# Recognition of a plant phosphotransfer protein by a helical minibinder

The target is a histidine-containing phosphotransfer protein from rosids, one of a family that relays phosphoryl groups in plant signalling.

Target sequence: MALPSLKAQLNNSVQSMFDEGMLDSQFAQIQALQDESNPNFIAEVITSFCTDAERIITELSKNMTQQNVNFSNLESCVHQLKGSSSSIGAQRLKLACADLQQAFDDQNKAGCLQALNIITREYFLLRGKFETLIQLEKRILAIEAKQQQQSSYHAAGSI

The site is a mainly helical surface with a loop at one edge. It combines a hydrophobic patch with serines, glutamines and several acidic side chains. The binder is a 65-residue miniprotein that lays two helices against it.

Starting binder sequence: PLSPEEEEGRERFKQIAMSEARKIVLALVTGRVSDKRRKRLEARLAELFEYLKNNFGVTPEEALA

Predicted complex (target, then binder):
Amino acid sequence: MALPSLKAQLNNSVQSMFDEGMLDSQFAQIQALQDESNPNFIAEVITSFCTDAERIITELSKNMTQQNVNFSNLESCVHQLKGSSSSIGAQRLKLACADLQQAFDDQNKAGCLQALNIITREYFLLRGKFETLIQLEKRILAIEAKQQQQSSYHAAGSI
Amino acid sequence: PLSPEEEEGRERFKQIAMSEARKIVLALVTGRVSDKRRKRLEARLAELFEYLKNNFGVTPEEALA
């Protein structure tokens, strides 16, 4: 795969996420913070987000399967996930968190389970897109590193 | 106002941005950058400070403390 084609795929993947409303302007702010001085910055942010999100969703699922639901723990988990989602710009996931909060406020357990299913689905769709983005970035960086290495070798070997 | 739990969910983003700003400041104070790279790093640092201010109310002084 040629380098310009990979960069186009990366840009199209990210643009698709914006077009679908999966990401909002908070993610664009984070993208603007990355440059050549730390080309792994976005990957670091995404990895930290996904690690935290999966821990929280696991805790939500465990809470919701208990016979005596711990509503304080449920509220804490939802707030944490909403804060994390808002910070990375995960608009659809943030809205799904708000739906769980509403079902919780209504004391509607069936509604809470339905909202948790939506949160889980939205998260794994988002994670899949993020994994593609990170993989494309890794391939681009690897090709750029090889091109830099070959340029150094040619300069040494040719002259 | 955000709950303590919602702030906890945001905290990692604050720490990542502060760490990045500190790395840039270190690079600038070593004096080992070209004029072009210095301008880019200063622009990136300004973006990081704006991000920290707008999202977390953090001043440059607090970020570098």
């Amino acid at each position: 795969m040629a380098l310009p084609s990979l960069k186009a795929q990366l840009n199209n993947s990210v643009q698709s996420m914006f077009d679908e409303g999966m990401l909002d302007s908070q993610f664009a702010q984070i993208q603007a913070l990355q440059d050549e001085s730390n080309p792994n910055f976005i990957a670091e942010v995404i990895t930290s987000f996904c690690t935290d999100a999966e821990r929280i969703i696991t805790e939500l699922s465990k809470n919701m399967t208990q016979q005596n639901v711990n509503f304080s723990n449920l509220e804490s988990c939802v707030h944490q996930l909403k804060g994390s989602s808002s910070s990375i710009g995960a608009q659809r996931l943030k809205l799904a968190c708000a739906d769980l909060q509403q079902a919780f406020d209504d004391q509607n357990k069936a509604g809470c389970l339905q909202a948790l299913n939506i949160i889980t689905r939205e998260y794994f769709l988002l994670r899949g897109k993020f994994e593609t983005l990170i993989q494309l970035e890794k391939r681009i960086l690897a090709i750029e590193a090889k091109q830099q290495q070959q340029s150094s070798y040619h300069a040494a070997g040719s002259i | 106002p955000l709950s303590p739990e919602e702030e906890e969910g945001r905290e990692r983003f604050k720490q990542i941005a502060m760490s990045e700003a500190r790395k840039i400041v270190l690079a600038l104070v070593t004096g080992r950058v070209s004029d072009k790279r210095r301008k880019r790093l200063e622009a990136r640092l300004a973006e990081l400070f704006e991000y920290l201010k707008n999202n977390f109310g953090v001043t440059p002084e607090e970020a570098l403390a």

All structures and effects on binding described here are computed, not measured. Each step makes one or more changes to the incumbent, the best binder so far, and is compared with it. Changes carry forward only when the variant ranks better.

## The target's loop and hydrophobic patch

Step 1 makes the change Glu47→Ala in the binder's second helix, and the variant ranks better. Both side chains only graze target Leu33, while binder Glu6 loses its packing against target His79. Removing a charge beside a hydrophobic residue may help, but the contacts offer no clear explanation. Ala47 is carried forward.

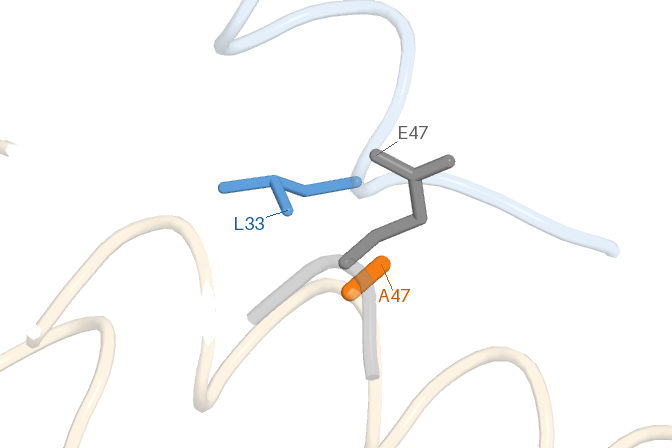
Glu47→Ala beside target Leu33, with the old side chain in gray, the new one in orange and the target residue in blue. In every panel, a dashed line is a polar contact in that particular model; a bond that most other predictions lack is treated as absent in the text.

Step 2 pairs Glu20→Met with Arg40→Glu, and predicted affinity is far lower. In the incumbent, Glu20 on the first helix hydrogen-bonds to target Asn38 and rests against target Phe41, despite the like charge of target Glu44 nearby. Arg40, on the second helix, forms a salt bridge with target Glu36. Neither replacement can supply the same polar interaction, and the variant cannot be placed reliably on the target.

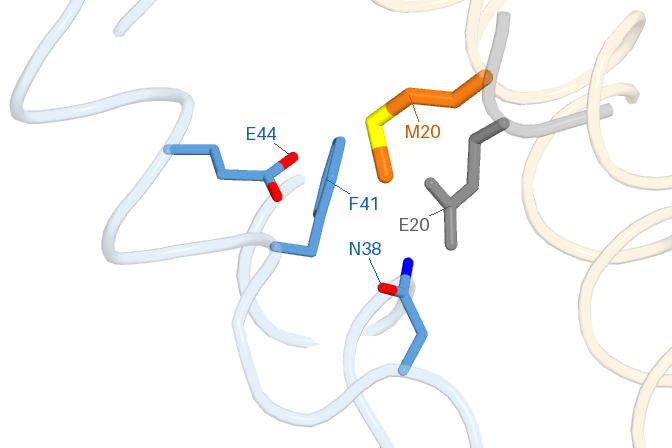
Glu20→Met with target Asn38, Phe41 and Glu44.

Step 3 combines Phe13→Val with Arg40→Glu, giving what is expected to be a stronger binder. Phe13, on the first helix, spreads over target Ile30, Val45, Phe49, Ser84, Ser87 and Ile88, whereas valine keeps only Ser87. Binder Gly9 gains a backbone-to-backbone hydrogen bond with target Ser84, and binder Arg10 reaches target Ser87, so a smaller side chain may let the helix settle closer. Glu40 gives up the salt bridge, and since that is tolerated here, Met20 is the likelier cause of the drop in step 2. Both Val13 and Glu40 are kept.

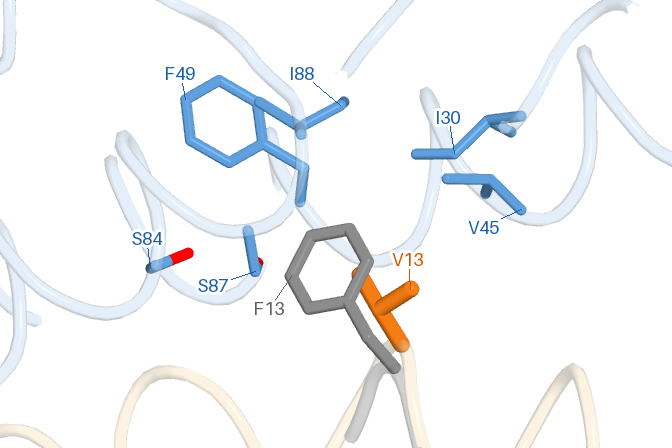
Phe13→Val among target Ile30, Val45, Phe49, Ser84, Ser87 and Ile88.

Step 4 introduces Gly9→Ala, Lys36→Ser, Lys39→Glu and Glu42→Arg, and the ranking is essentially unchanged. The binder adopts a different pose, without the backbone bond from position 9 to target Ser84. Its residues 36 and 39 make no persistent contact before or after, and Arg42 merely brushes target Gly83, Ser86 and Ser87. The incumbent stays.

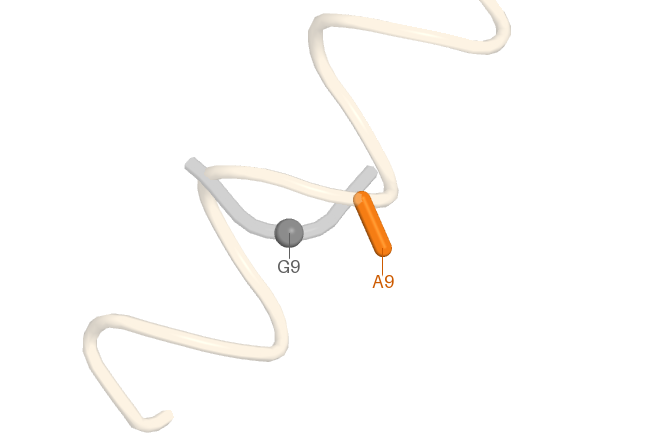
Gly9→Ala, with the old binder laid onto the new pose.

## Charged residues around the patch

Step 5 brings together Glu6→Gln, Glu8→Gln, Arg44→Met and Ala47→Ile, and the variant ranks far worse. No dependable pose emerges. Of the four binder residues replaced, only Arg44 is closely engaged: it forms a salt bridge with target Asp35 and hydrogen-bonds to target Ser37 and the backbone of target Leu33. Methionine has neither the charge nor the donors for this role, which makes it a plausible cause, although bulk at position 47 may also matter.

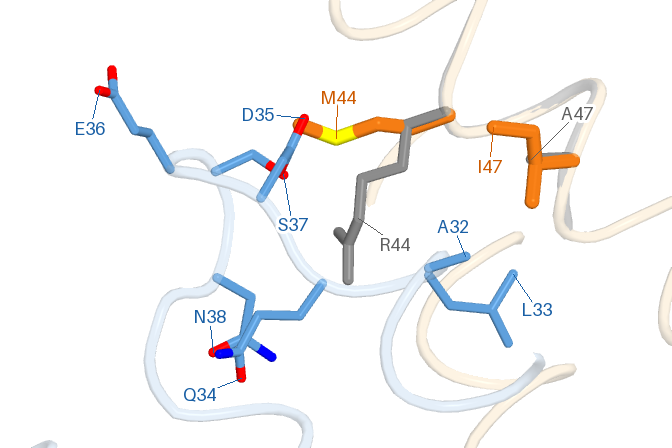
Arg44→Met and Ala47→Ile near target Leu33, Asp35 and Ser37, with the variant laid onto the earlier pose.

Step 6, Arg12→Glu with Arg37→Lys, is expected to yield a far weaker binder. Arg12 on the first helix lies against target Ser48 and forms a salt bridge with target Asp52. Glutamate instead sets a negative charge beside that aspartate, and the repulsion probably contributes. Binder position 37 also loosens its hold on target Ser37, so the two effects cannot be separated.

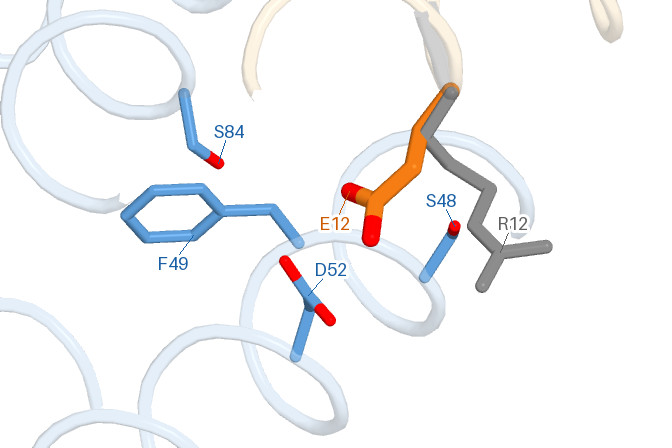
Arg12→Glu with target Ser48, Phe49, Asp52 and Ser84.

Step 7 tests Glu5→Gln alone, and predicted affinity stays about level. Near the start of the first helix, Glu5 packs against target Ser76; the similarly shaped glutamine does so too and adds target His79. The charge appears dispensable, but the change is not kept.

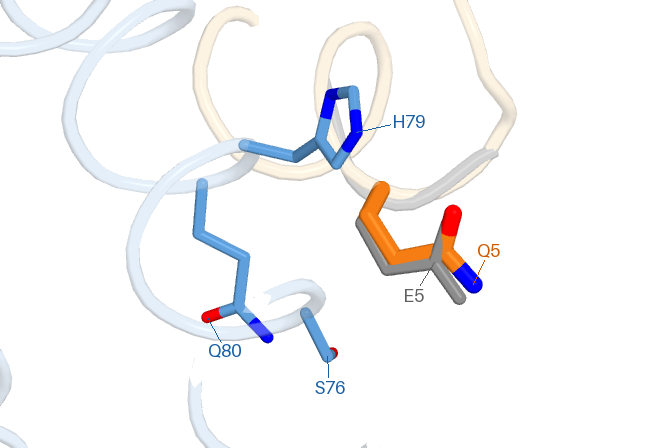
Glu5→Gln beside target Ser76, His79 and Gln80.

## The flanks of the interface

Step 8 makes the changes Arg10→Lys, Arg37→Ser, Glu50→Asp and Asn55→Asp, and predicted affinity is much lower. Binder Asn55 hydrogen-bonds to target Gln26 and Gln29, but aspartate, which lacks a side-chain donor, retains only Gln26. Binder Ser37 no longer reaches the target's Ser37, and binder Gly9 loses its backbone bond. Lys10 preserves the packing against target Gly83 and Ser87, while position 50 remains out of contact. Several small losses may be adding up.

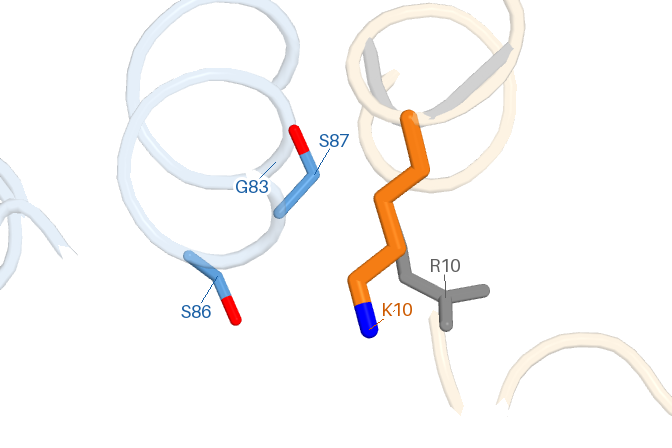
Arg10→Lys with target Gly83, Ser86 and Ser87.

Step 9 couples Glu6→His with Ala47→Leu, and the design ranks far worse. Its placement on the target becomes uncertain. The old contacts do not explain this, since Glu6 only skims target His79, Lys82 and Gly83, and Ala47 hardly meets target Leu33. As in step 5, a bulky residue at position 47 accompanies the loss of a pose, which suggests crowding without isolating it.

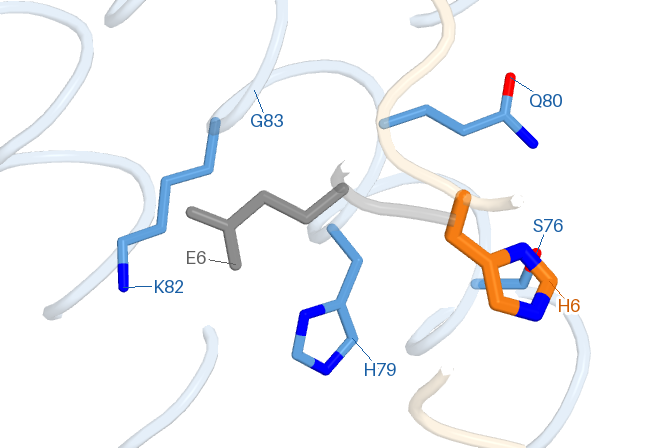
Glu6→His near target His79, Lys82 and Gly83, with the variant laid onto the earlier pose.

Step 10 applies Ser3→Gln, Glu8→Asn, Val13→Ile and Arg44→Gln, and the result is expected to be a weaker binder. Ile13 extends to target Ile30 and Val45, but polar contacts suffer. Gln44 keeps the bond to the backbone of target Leu33 while losing the salt bridge to target Asp35 and the bond to target Ser37. In the binder's N-terminal loop, Gln3 touches target His79 without serine's hydrogen bond. Asn8 makes no lasting contact, and the Gly9 backbone bond disappears. These losses may outweigh any benefit from the added packing.

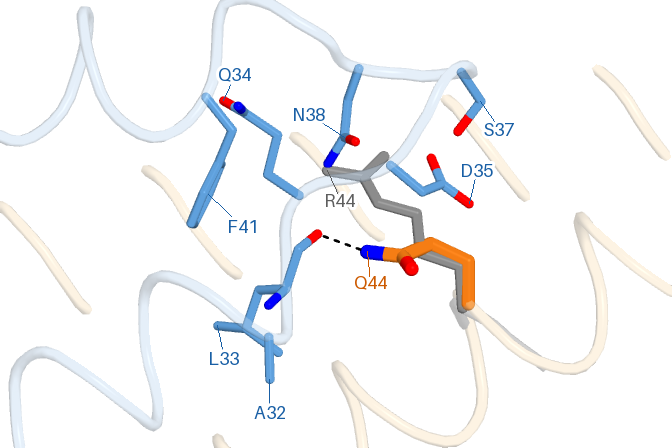
Arg44→Gln with target Leu33, Asp35, Ser37 and their neighbours.

Step 11 is the single change Glu6→Tyr, which ranks about the same as the incumbent. Where glutamate makes only glancing contact, tyrosine lies against target Lys82, Gly83 and Ser86 and hydrogen-bonds to that serine. More contact at this edge need not raise predicted affinity, and Glu6 remains.

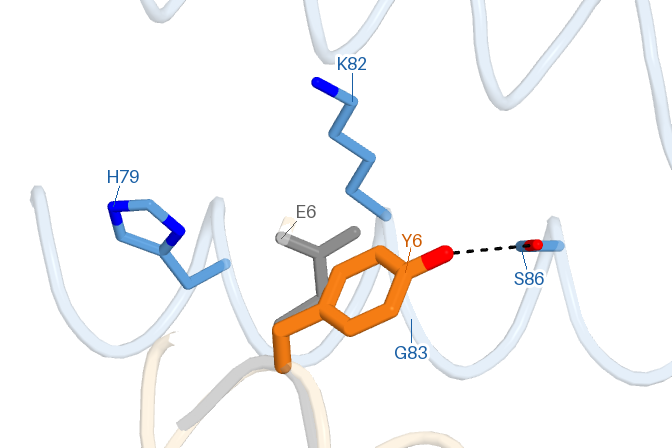
Glu6→Tyr beside target His79, Lys82, Gly83 and Ser86.

## The second helix and target Leu33

Step 12 makes the change Leu48→His, and predicted affinity is lower. Either side chain packs against target Leu33, but the more polar imidazole is probably a poorer partner for an aliphatic surface. Binder Arg44, one turn away, also loses its bond to the backbone of that leucine, suggesting that the packing helps to position a neighbouring polar contact.

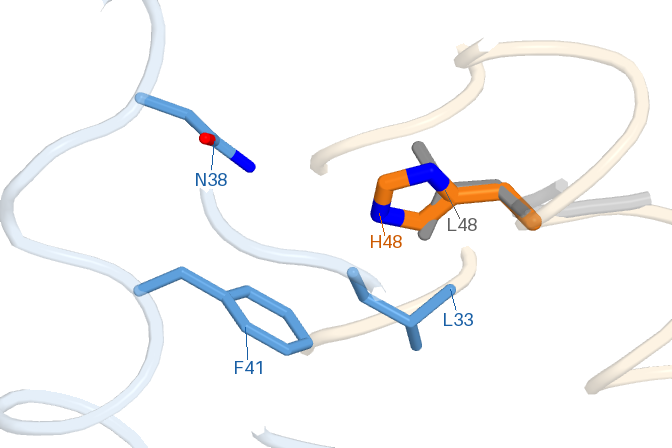
Leu48→His with target Leu33, Asn38 and Phe41.

Step 13 combines Pro1→Met, Gly9→Ala, Ala47→Glu and Tyr51→Phe, with no appreciable change in rank. In the incumbent, Tyr51 covers target Gln29, Ile30 and Leu33, and Gly9 bonds to target Ser84. The variant sits differently, with none of its new residues in steady contact, so it says little about their value in the original pose. It is not adopted.

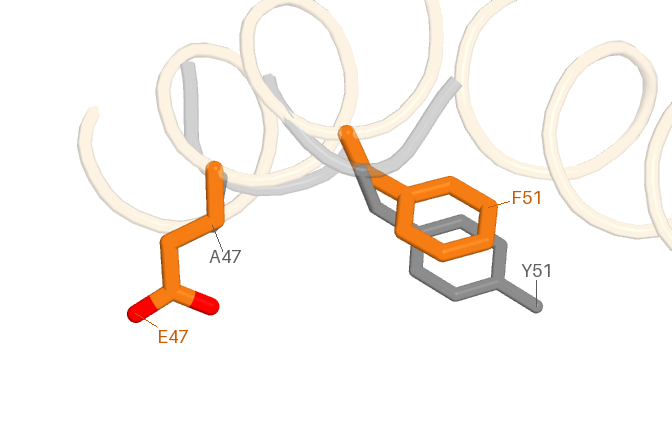
Tyr51→Phe and Ala47→Glu, with the old binder laid onto the new pose.

## The centre of the first helix and its surroundings

Step 14 introduces Arg12→Pro, Val13→Leu, Glu40→Arg and Lys53→Tyr, and predicted affinity is higher. Leu13 keeps target Ser87 and adds the hydrophobic target residues Ile30 and Val45, while Arg40 restores the salt bridge to target Glu36. These gains plausibly outweigh the loss of the Gly9 backbone bond and of the bridge from Arg12 to target Asp52. Proline scarcely contacts the target and often strains a helix, but unlike the glutamate of step 6 it brings no repelling charge. Binder position 53 stays off the interface. All four changes are carried forward, though none can be credited alone.

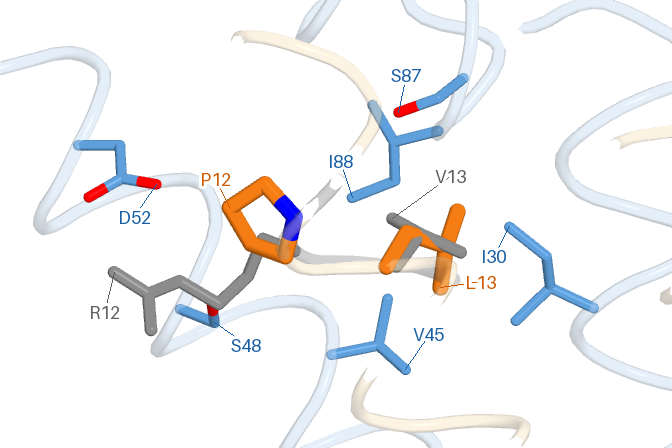
Val13→Leu and Arg12→Pro among target Ile30, Val45, Ser48, Asp52, Ser87 and Ile88.

Step 15 pairs Gly9→Trp with Ile16→Tyr, and the variant ranks worse. In the incumbent, Gly9 lies just against target Gln80, Gly83, Ser84 and Ser87, and Ile16 packs with target Phe41 and Val45. The pose shifts, leaving neither new ring engaged. The original arrangement probably lacks room for one or both.

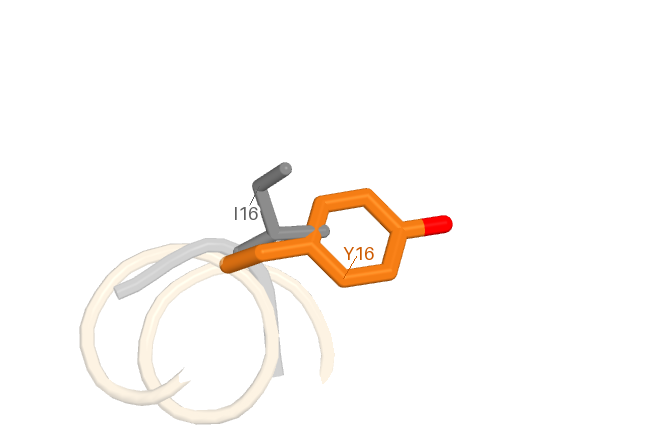
Ile16→Tyr, with the old binder laid onto the new pose.

Step 16 applies Gly9→Leu, Leu13→Phe, Leu41→Asn and Arg44→Gln, producing what is expected to be a much weaker binder. It moves to another surface, where Leu9 meets target Ser61 and Phe124, and Phe13 meets target Ser61, Met64 and Leu116. Asn41 and Gln44 find no steady partner. Added bulk on the first helix and the loss of arginine's grip on the loop may together disfavor the original site.

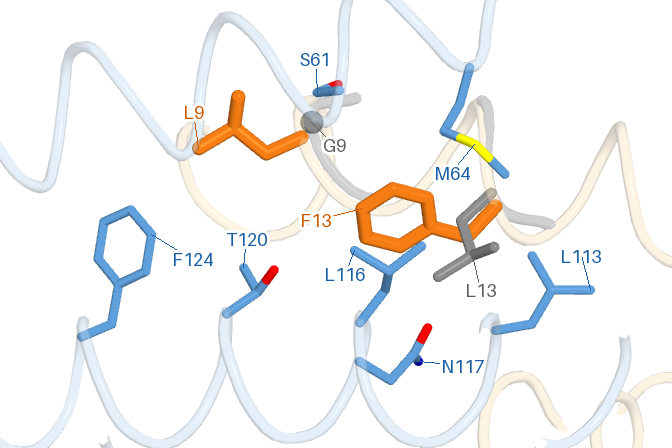
Leu13→Phe and Gly9→Leu near target Ser61, Met64, Leu116 and Phe124, with the old binder laid onto the new pose.

Step 17 makes the changes Gly9→Ala, Asp35→Gly, Arg40→Glu and Tyr51→Phe, and the design ranks worse. Ala9 fits against target Gln80, Gly83 and Ser84, though binder Arg10 loses target Gly83. Glu40 replaces the salt bridge to target Glu36 with a like-charge encounter. Phe51 retains target Ile30 and Leu33, but both it and binder Asn55 lose their hold on target Gln29. Binder position 35 has no stable contact either way, although glycine could loosen its helix. Any of these may contribute, and the incumbent stays.

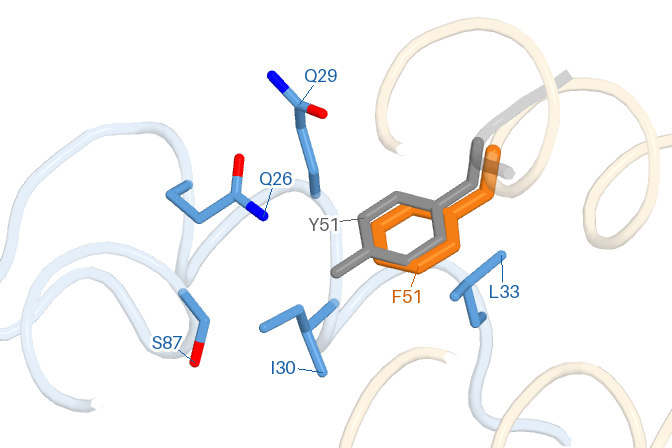
Tyr51→Phe with target Gln26, Gln29, Ile30, Leu33 and Ser87.

## The whole interface

The best design is that of step 14, which ranks far better than the start and has a confidently predicted interface. Its net changes are Arg12→Pro, Phe13→Leu, Glu47→Ala and Lys53→Tyr.

Final binder sequence: PLSPEEEEGREPLKQIAMSEARKIVLALVTGRVSDKRRKRLEARLAALFEYLYNNFGVTPEEALA

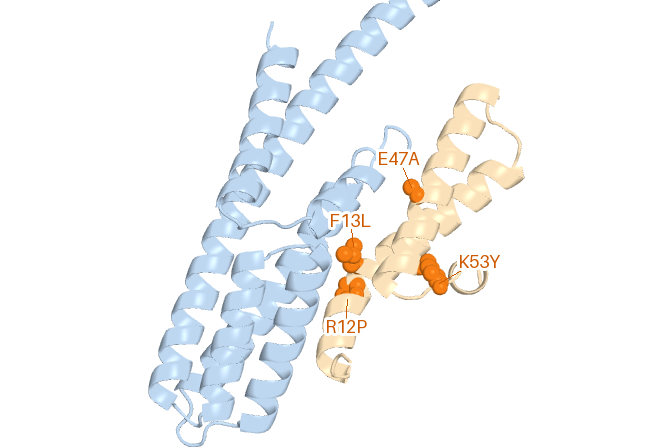
The final complex, with the target in pale blue, the binder in pale orange and the side chains that differ from the start as orange spheres.

The predictions favor a hydrophobic centre built from medium-sized aliphatic side chains: binder Leu13 on target Ile30 and Val45, Ile16 on target Phe41 and Val45, and Leu48 on target Leu33, with binder Tyr51 alongside. Around it they favor polar partners matched to the target. Binder Arg44 and Arg40 pair with the acidic loop at target Asp35 and Glu36, with Arg40 apparently the more dispensable. Hydrogen bonds run from binder Ser3 to target His79, from Glu20 to target Asn38, and from Asn55 to target Gln26 and Gln29. Small residues suit binder positions 9 and 47 in this pose.

The most direct warning is against histidine in place of binder Leu48. On the less certain evidence of combined changes, the predictions also favor avoiding an acid at binder position 12 or 55, bulky side chains at 9 and 47, and replacements that strip Glu20 or Arg44 of their polar bonds.